The target is a putative quinol monooxygenase.

Target sequence: MVMIALMIIVMGHIRVRPEDTELFRRRLSDHAATVRGFDGCLHYAIAADMEDAGLWWISERWRDRETQGAHMAGDHMARFNMMMKHVKITEARIESFETDQPGQWLIRT

Starting nanobody sequence: QVQLVESGGGLVQPGRSLRLSCAASGYTLYPFIMAWYRQAPGKQRELVASIASNGDAEYADSVKGRFTISRDNGKNTVYLQMNSLKPEDTAVYYCNVINSDYWGQGTQVTVSS

Predicted complex (target, then binder):
Amino acid sequence: MVMIALMIIVMGHIRVRPEDTELFRRRLSDHAATVRGFDGCLHYAIAADMEDAGLWWISERWRDRETQGAHMAGDHMARFNMMMKHVKITEARIESFETDQPGQWLIRT
Amino acid sequence: QVQLVESGGGLVQPGRSLRLSCAASGYTLYPFIMAWYRQAPGKQRELVASIASNGDAEYADSVKGRFTISRDNGKNTVYLQMNSLKPEDTAVYYCNVINSDYWGQGTQVTVSS
């Protein structure tokens, strides 16, 4: 019997003070490069909004809750937390969802 | 918007314990340092404890050994276990995302004989 694990989708946005935008970008770029190398990280992307300075969009896909949880509990996250103490977050909305395989295009394994 | 809701406050005698909770409604925890602050009447708000996403915690000297901060990222919740409560711990307790404007409404803790 084949069990299909639920993927974790993370979507959201973060707004920073305009004067913190470059520091935020650098911190996040370094962090994202590290996260993309983690077991279970299927997608990790952060994008600046094309028209709204300071607004950043977040999308992530994780193989399962276990790998996403290990990421969240990792020392790399604590280091990122400490570096982000110097960035003022003025708005944030970040959500996660559990889902099965996307759509009818998926091949069952 | 992040919405933070504190609970677990109350009136207790000295030496007793309380456990405060802070739930982030509708959101996966953003990977920030979470904190508990308190403010007694007529005093400035002070940091009580903070916790990073990996569970590393820091404490104000006045509460070390008595209070424990913890977090459950799966439930989007941060806790403050307060043991050996003293009258000096009487305050409104707030949770906060460090370096943000996101604060809870606060929960009252009163320690009185």

All structures and binding effects described here are computed predictions, and none has been tested by experiment.

## Round 1: A52->L

What A52->L does, basically, is boost predicted binding. In the binder's CDR2, alanine only grazes target residues A78 and N81, whereas leucine rests against A78 and M82. Its longer nonpolar side chain probably fills space along this helix. Binder F32 also gains contact with target I14 and A92. This variant becomes the reference, the best design so far and the base for further swaps.

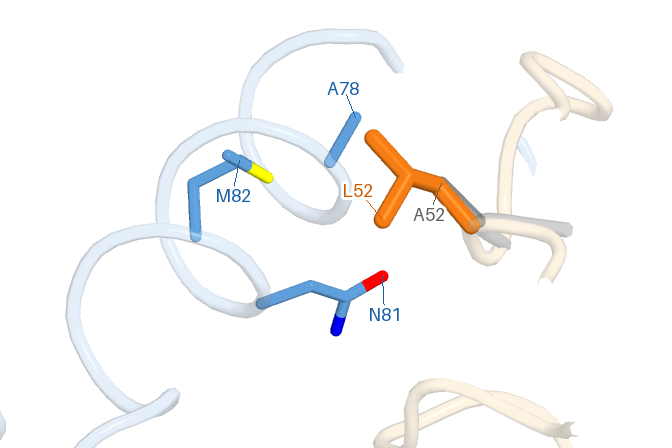
A52->L, with the old side chain in gray, the new one in orange and target A78, N81 and M82 in blue. Each close-up shows one of several predicted models, with close polar atoms joined by dashes; only those that persist from model to model count as bonds in the text.

## Round 2: N99->Y

Scoring N99->Y suggests much poorer binding than the reference. In CDR3, N99 hydrogen-bonds to the backbone of target K85 and pairs its own backbone with target I89. The variant cannot be placed reliably on the target, perhaps because tyrosine is too bulky for so close an approach. N99 stays.

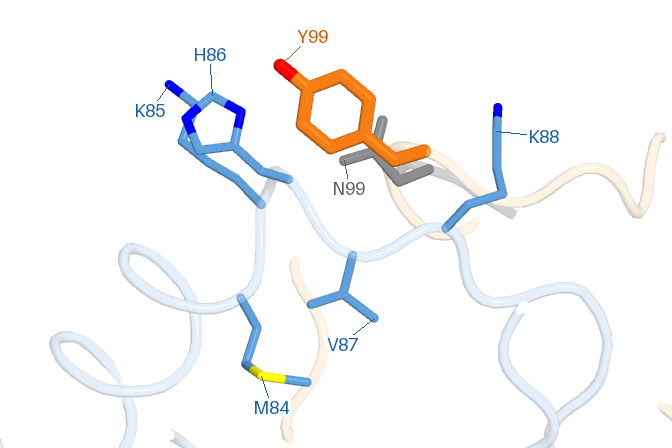
N99->Y beside target K85, V87 and K88.

## Round 3: Y27->F + N54->L

In the Y27->F + N54->L variant, the modeled interaction is greatly weakened, and no dependable pose emerges. In the reference, binder Y27 lies against target S96, while binder N54 hydrogen-bonds to target D75 and touches A78. Leucine cannot make that bond, though either swap could be responsible. Neither is kept.

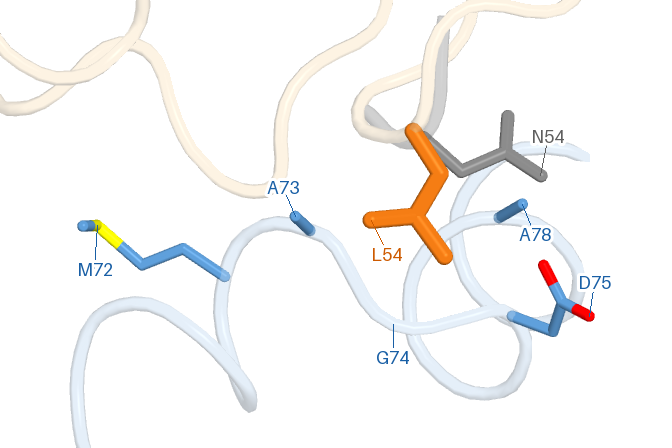
N54->L laid onto the earlier design's pose, near target A73, D75 and A78.

## Round 4: L52->F

Here L52->F sharply lowers predicted binding. Leucine fits against target A78 and M82, but with phenylalanine the binder's placement becomes uncertain. Together with round 1, this suggests room for a medium aliphatic side chain but not a rigid ring. L52 stays.

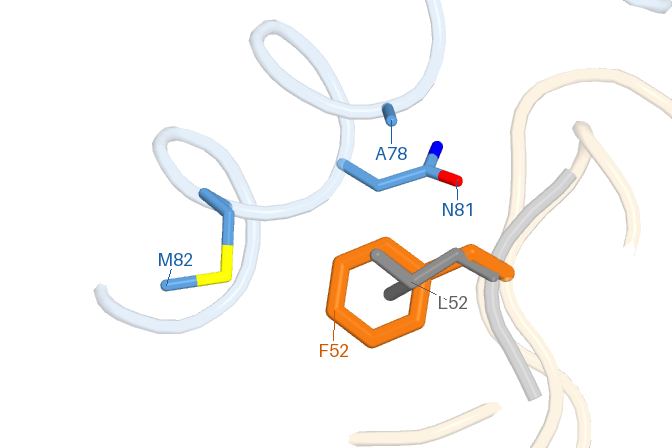
L52->F beside target A78, N81 and M82.

## Round 5: Y30->F + S53->F

So here's the deal with Y30->F + S53->F: it is expected to bind far worse. In the reference, binder Y30 leans on target M72, and binder S53 hydrogen-bonds to target N81. Both swaps remove a hydroxyl, and the second adds considerable bulk. With no trustworthy pose, their effects cannot be separated, and both are dropped.

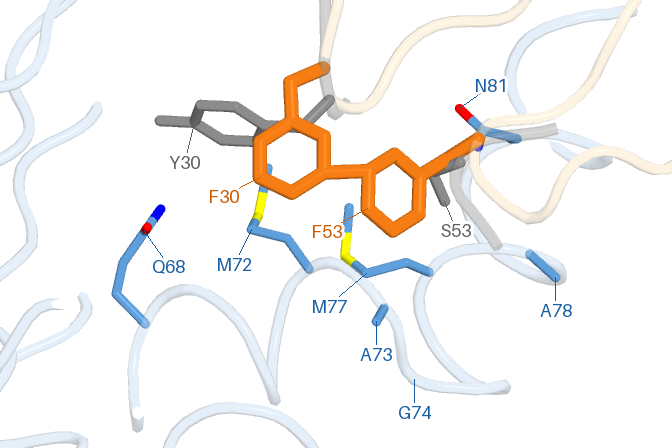
Y30->F + S53->F near target M72, M77, A78 and N81.

## Round 6: Y27->M + S100->L

What Y27->M + S100->L does is cut predicted binding steeply. Binder Y27 contacts target S96, and binder S100 sits against target I89. Leucine might seem a natural partner for isoleucine, yet the variant finds no convincing pose. The old contacts do not explain why, and the reference stands.

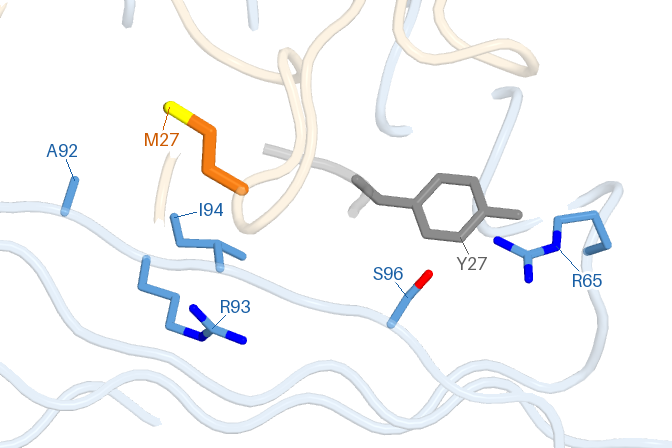
Y27->M laid onto the earlier design's pose, near target R65, I94 and S96.

## Round 7: I33->M

Scoring I33->M suggests better binding to the target. In CDR1, isoleucine touches target N81 and K85, and methionine keeps both while reaching M82. Its unbranched, flexible chain probably follows the helix surface more easily.

Elsewhere, binder Y27 gains contacts with target I89 and E91, and binder T28 pairs backbones with target A92. Binder F32 loses target I14 and I94, and binder N99 loses its bond to target K85. M33 joins the reference.

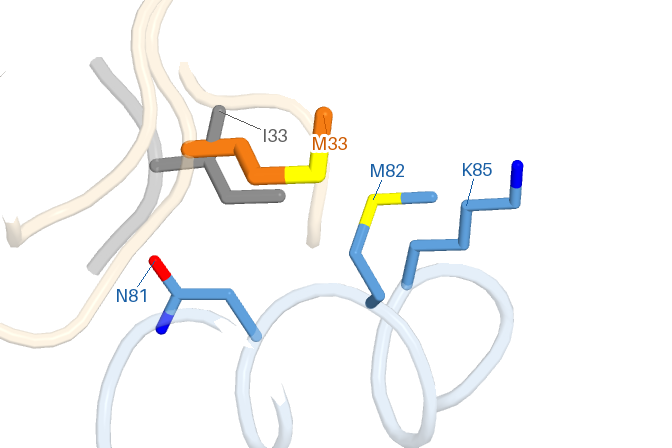
I33->M beside target N81, M82 and K85.

## Round 8: F32->Y + S53->Q

In the F32->Y + S53->Q variant, the computed interaction is much weaker and the pose is unresolved. Binder F32 rests on nonpolar target I89 and A92, where a hydroxyl may be unwelcome. Binder S53 hydrogen-bonds to target N81 and the A78 backbone, which glutamine may overshoot. Either could matter, and neither swap is kept.

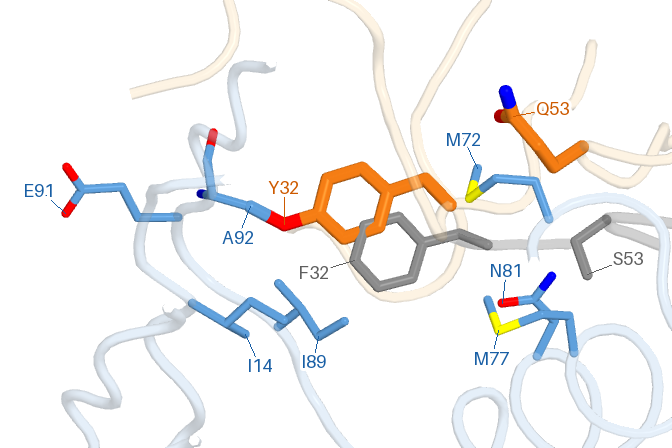
F32->Y + S53->Q near target I14, N81, I89 and A92.

## Round 9: L52->I + S100->G

Here L52->I + S100->G lowers predicted binding severely, leaving no reliable pose. Isoleucine branches closer to the backbone than leucine, which could spoil the fit on target A78 and M82. Binder S100 only brushes target K88 and I89, but glycine could loosen CDR3. The reference is unchanged.

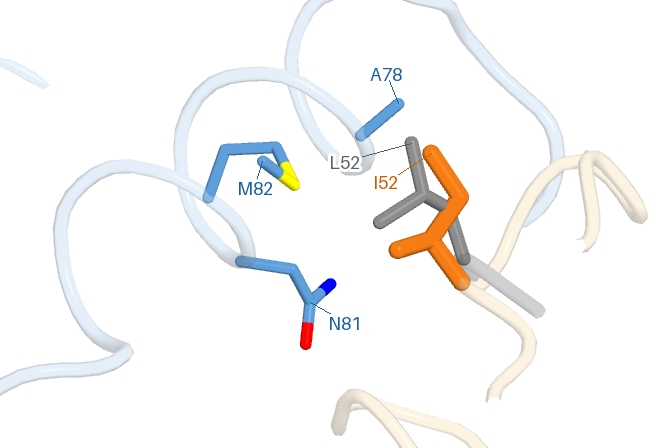
L52->I beside target A78, N81 and M82.

## Round 10: N54->D + S100->F

The deal with N54->D + S100->F is that it is predicted to bind far worse. Aspartate puts a negative charge where binder N54 hydrogen-bonds to acidic target D75, and phenylalanine adds bulk near target K88 and I89. Repulsion and crowding are both plausible, but there is no firm pose to confirm either. Both swaps are discarded.

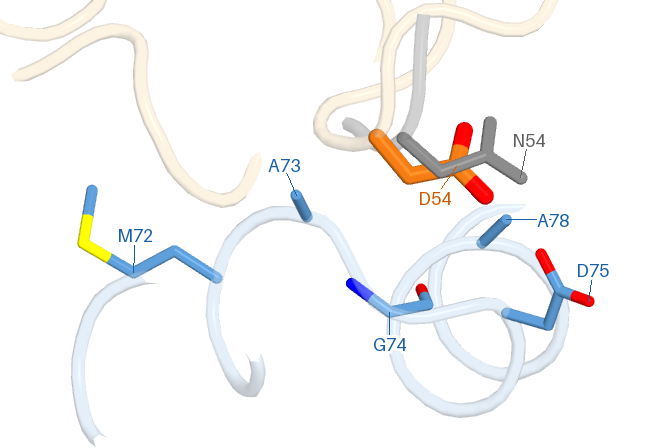
N54->D laid onto the earlier design's pose, near target A73, D75 and A78.

## Round 11: S53->H

What S53->H does is greatly reduce predicted binding. This time position 53 changes alone, and that is enough to lose a credible pose. Serine hydrogen-bonds to target N81 and the backbone of target A78, so it probably sits too near the helix for a ring to fit. S53 stays.

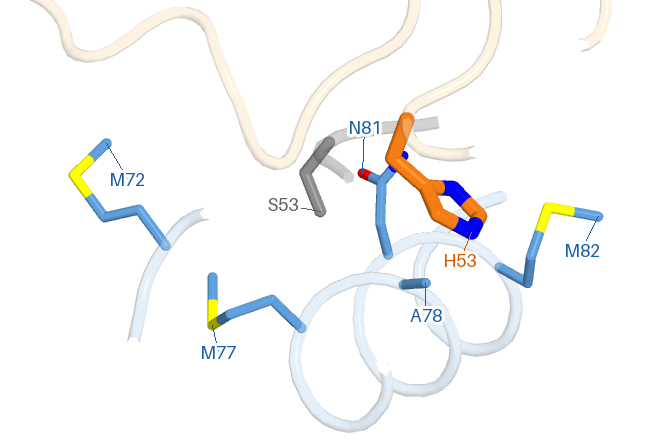
S53->H beside target M72, A78 and N81.

## Round 12: G26->D + S53->R

Scoring G26->D + S53->R suggests far poorer binding, with no settled pose. Binder G26 makes only glancing contact with target A92 and R93. Arginine at 53 fits the pattern of larger replacements for serine faring badly, although the aspartate may contribute too. Neither is carried forward.

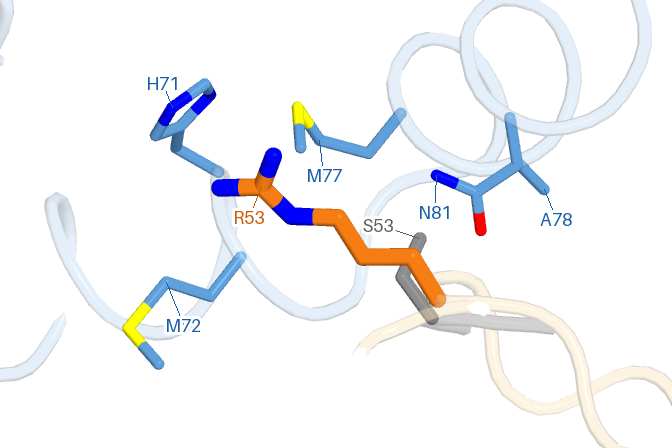
S53->R laid onto the earlier design's pose, near target M72, M77 and N81.

## Round 13: P31->M + D56->E

In the P31->M + D56->E variant, the modeled interaction is strengthened. In CDR1, methionine keeps proline's backbone hydrogen bond to target N81 and reaches a hydrophobic cluster of target I14, M77, F80 and I94. In CDR2, D56 lies near the like charge of target D75, while E56 has no consistent contact. Added burial and eased repulsion may both help.

Binder Y27 also shifts from target I89, E91 and A92 toward I94 and S96, and binder V2 meets target A92. Both swaps enter the reference.

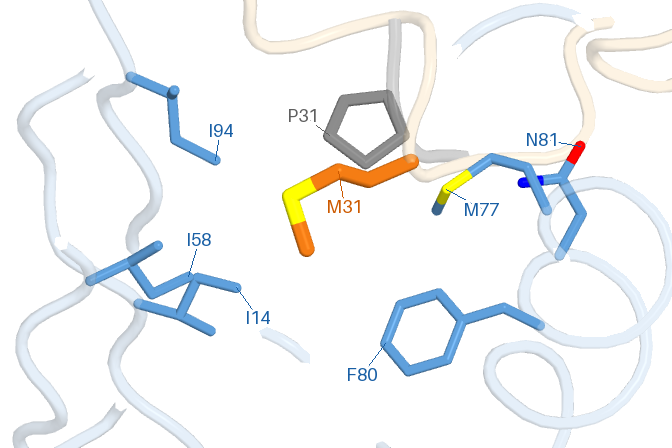
P31->M among target I14, M77, F80 and I94.

## Round 14: G26->F + Y27->L

Here G26->F + Y27->L raises predicted binding. Glycine hardly reaches target I94, but phenylalanine lies against target R93 and E95 and pairs backbones with I94. Leucine gives up tyrosine's hydrogen bonds to target R65, I94 and S96, and makes nonpolar contact with A92 and I94.

Binder T28 now also pairs backbones with target I94, and binder F32 replaces M31 against target I14. CDR1 seems to align better with the target strand, though neither swap can be credited alone. Both are kept.

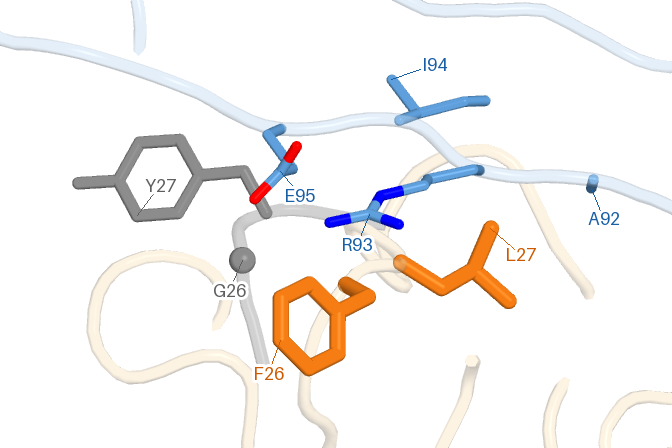
G26->F + Y27->L with the old binder laid onto the new pose, along target A92, R93, I94 and E95.

## Round 15: Y30->T

So here's the deal with Y30->T: it is expected to bind worse. In the reference, tyrosine hydrogen-bonds to target E60 and nestles against H71, M72 and M77. Threonine retains only target M72 and a backbone hydrogen bond to target N81, apparently being too short for the rest. Y30 stays.

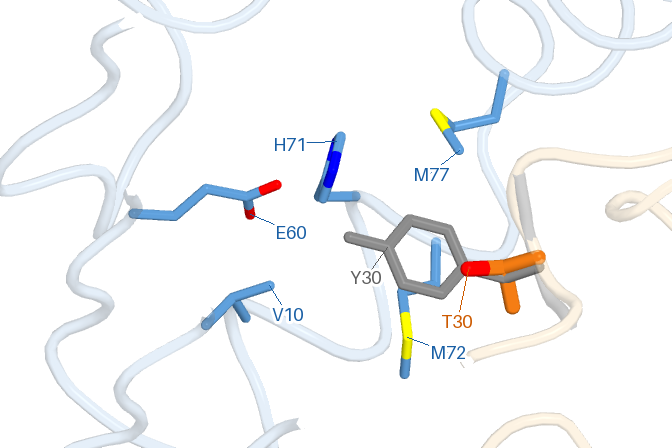
Y30->T near target E60, H71, M72 and M77.

## Round 16: F32->I

What F32->I does, basically, is reduce predicted binding by a wide margin. The ring contacts target I14, I89 and I94, whereas isoleucine merely skims target N81 and I89. Being hydrophobic seems insufficient here without the ring's reach and shape. F32 stays.

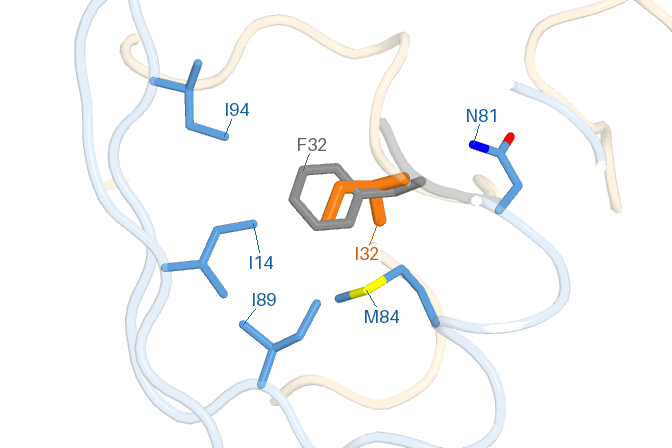
F32->I among target I14, I89 and I94.

## Round 17: N54->S

Scoring N54->S suggests much poorer binding. Asparagine hydrogen-bonds to target D75 and rests on A78, while the shorter serine makes only faint contact with target M72, A73 and A78. Binder framework residue N73 also loses its bond to the target M72 backbone. The D75 bond probably helps anchor CDR2, and N54 stays.

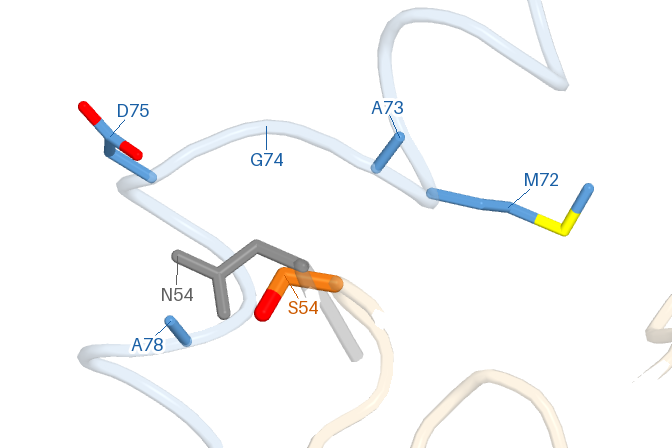
N54->S beside target M72, A73, D75 and A78.

## Round 18: F32->H + N54->D

In the F32->H + N54->D variant, the predicted interaction is greatly weakened, and the binder has no clear placement. Histidine brings polarity to target I14, I89 and I94, and aspartate brings a like charge to target D75. Either mismatch could account for the result, and the reference holds.

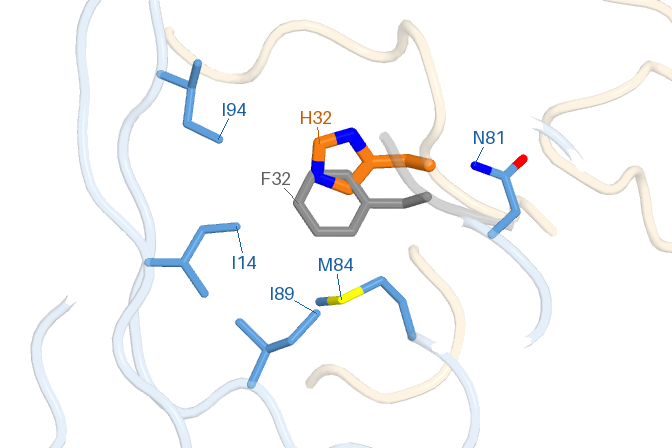
F32->H laid onto the earlier design's pose, near target I14, I89 and I94.

## Round 19: S100->D

Here S100->D strongly lowers computed binding. Serine scarcely meets target K88 and I89, and aspartate forms a salt bridge with K88. Over in CDR1, however, F26 and T28 lose their backbone pairing with target I94, and binder L27 loses contact with it. These losses may outweigh the bridge and the new contacts of binder T28, M31 and F32, though how the swap causes them is unclear. S100 stays.

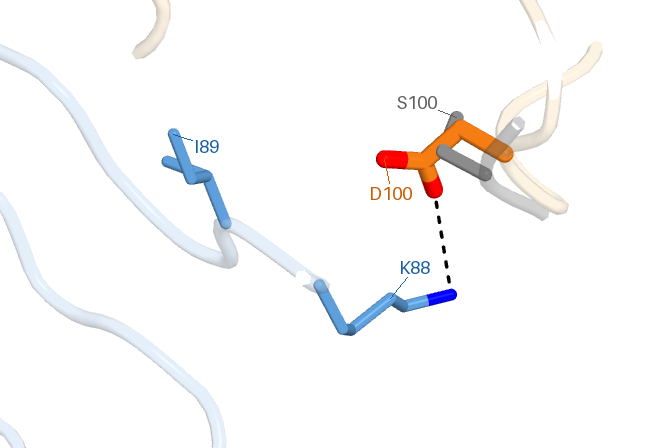
S100->D with the old binder laid onto the new pose, beside target K88 and I89.

## The resulting design

The best design is the reference from round 14, carrying G26->F + Y27->L + P31->M + I33->M + A52->L + D56->E. It is predicted to bind far better than the starting nanobody, and its interface is modeled with confidence.

Final sequence: QVQLVESGGGLVQPGRSLRLSCAASFLTLYMFMMAWYRQAPGKQRELVASILSNGEAEYADSVKGRFTISRDNGKNTVYLQMNSLKPEDTAVYYCNVINSDYWGQGTQVTVSS

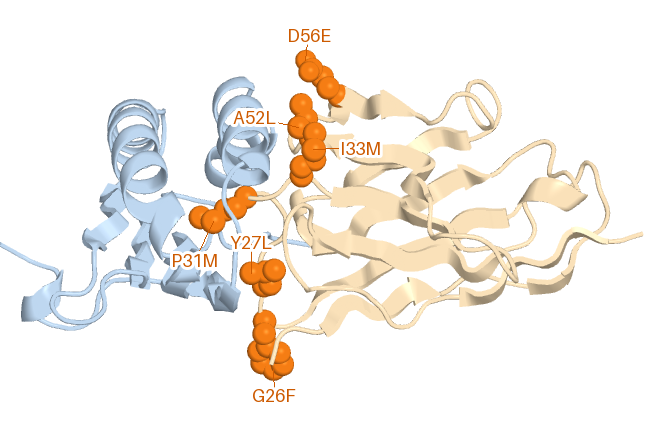
The whole final complex, with the target in pale blue, the binder in pale orange and side chains that differ from the start as orange spheres.

## What this target wants

The predictions favor a CDR1 that pairs backbones with target I94 through binder positions 26 and 28, with hydrophobic F26 and L27 along that strand. They favor tyrosine at binder position 30 to reach target E60, methionine at 31 against target I58, M77 and I94, phenylalanine at 32 on target I14, I89 and I94, and methionine at 33 beside target K85.

In CDR2, they favor a close fit to the target helix: leucine at 52 on target A78 and M82, a small serine at 53 bonding to target N81, and a neutral asparagine at 54 bonding to target D75. The value of binder E56 is uncertain, since it lies near target D75 in the final model. In CDR3, the favored design keeps N99 bonded to the backbone of target K85, V87 and I89. Binder D101 forms a salt bridge with target K88 and binder Y102 bonds to the target A92 backbone, though no swap probes either.

On the binder, the predictions argue against bulk at 53, aromatic rings at 52 or 99, and shorter side chains at 30, 32 or 54. Negative charge fares badly at 100 despite a new salt bridge, and it is suspect at 54, where it appears only alongside other swaps.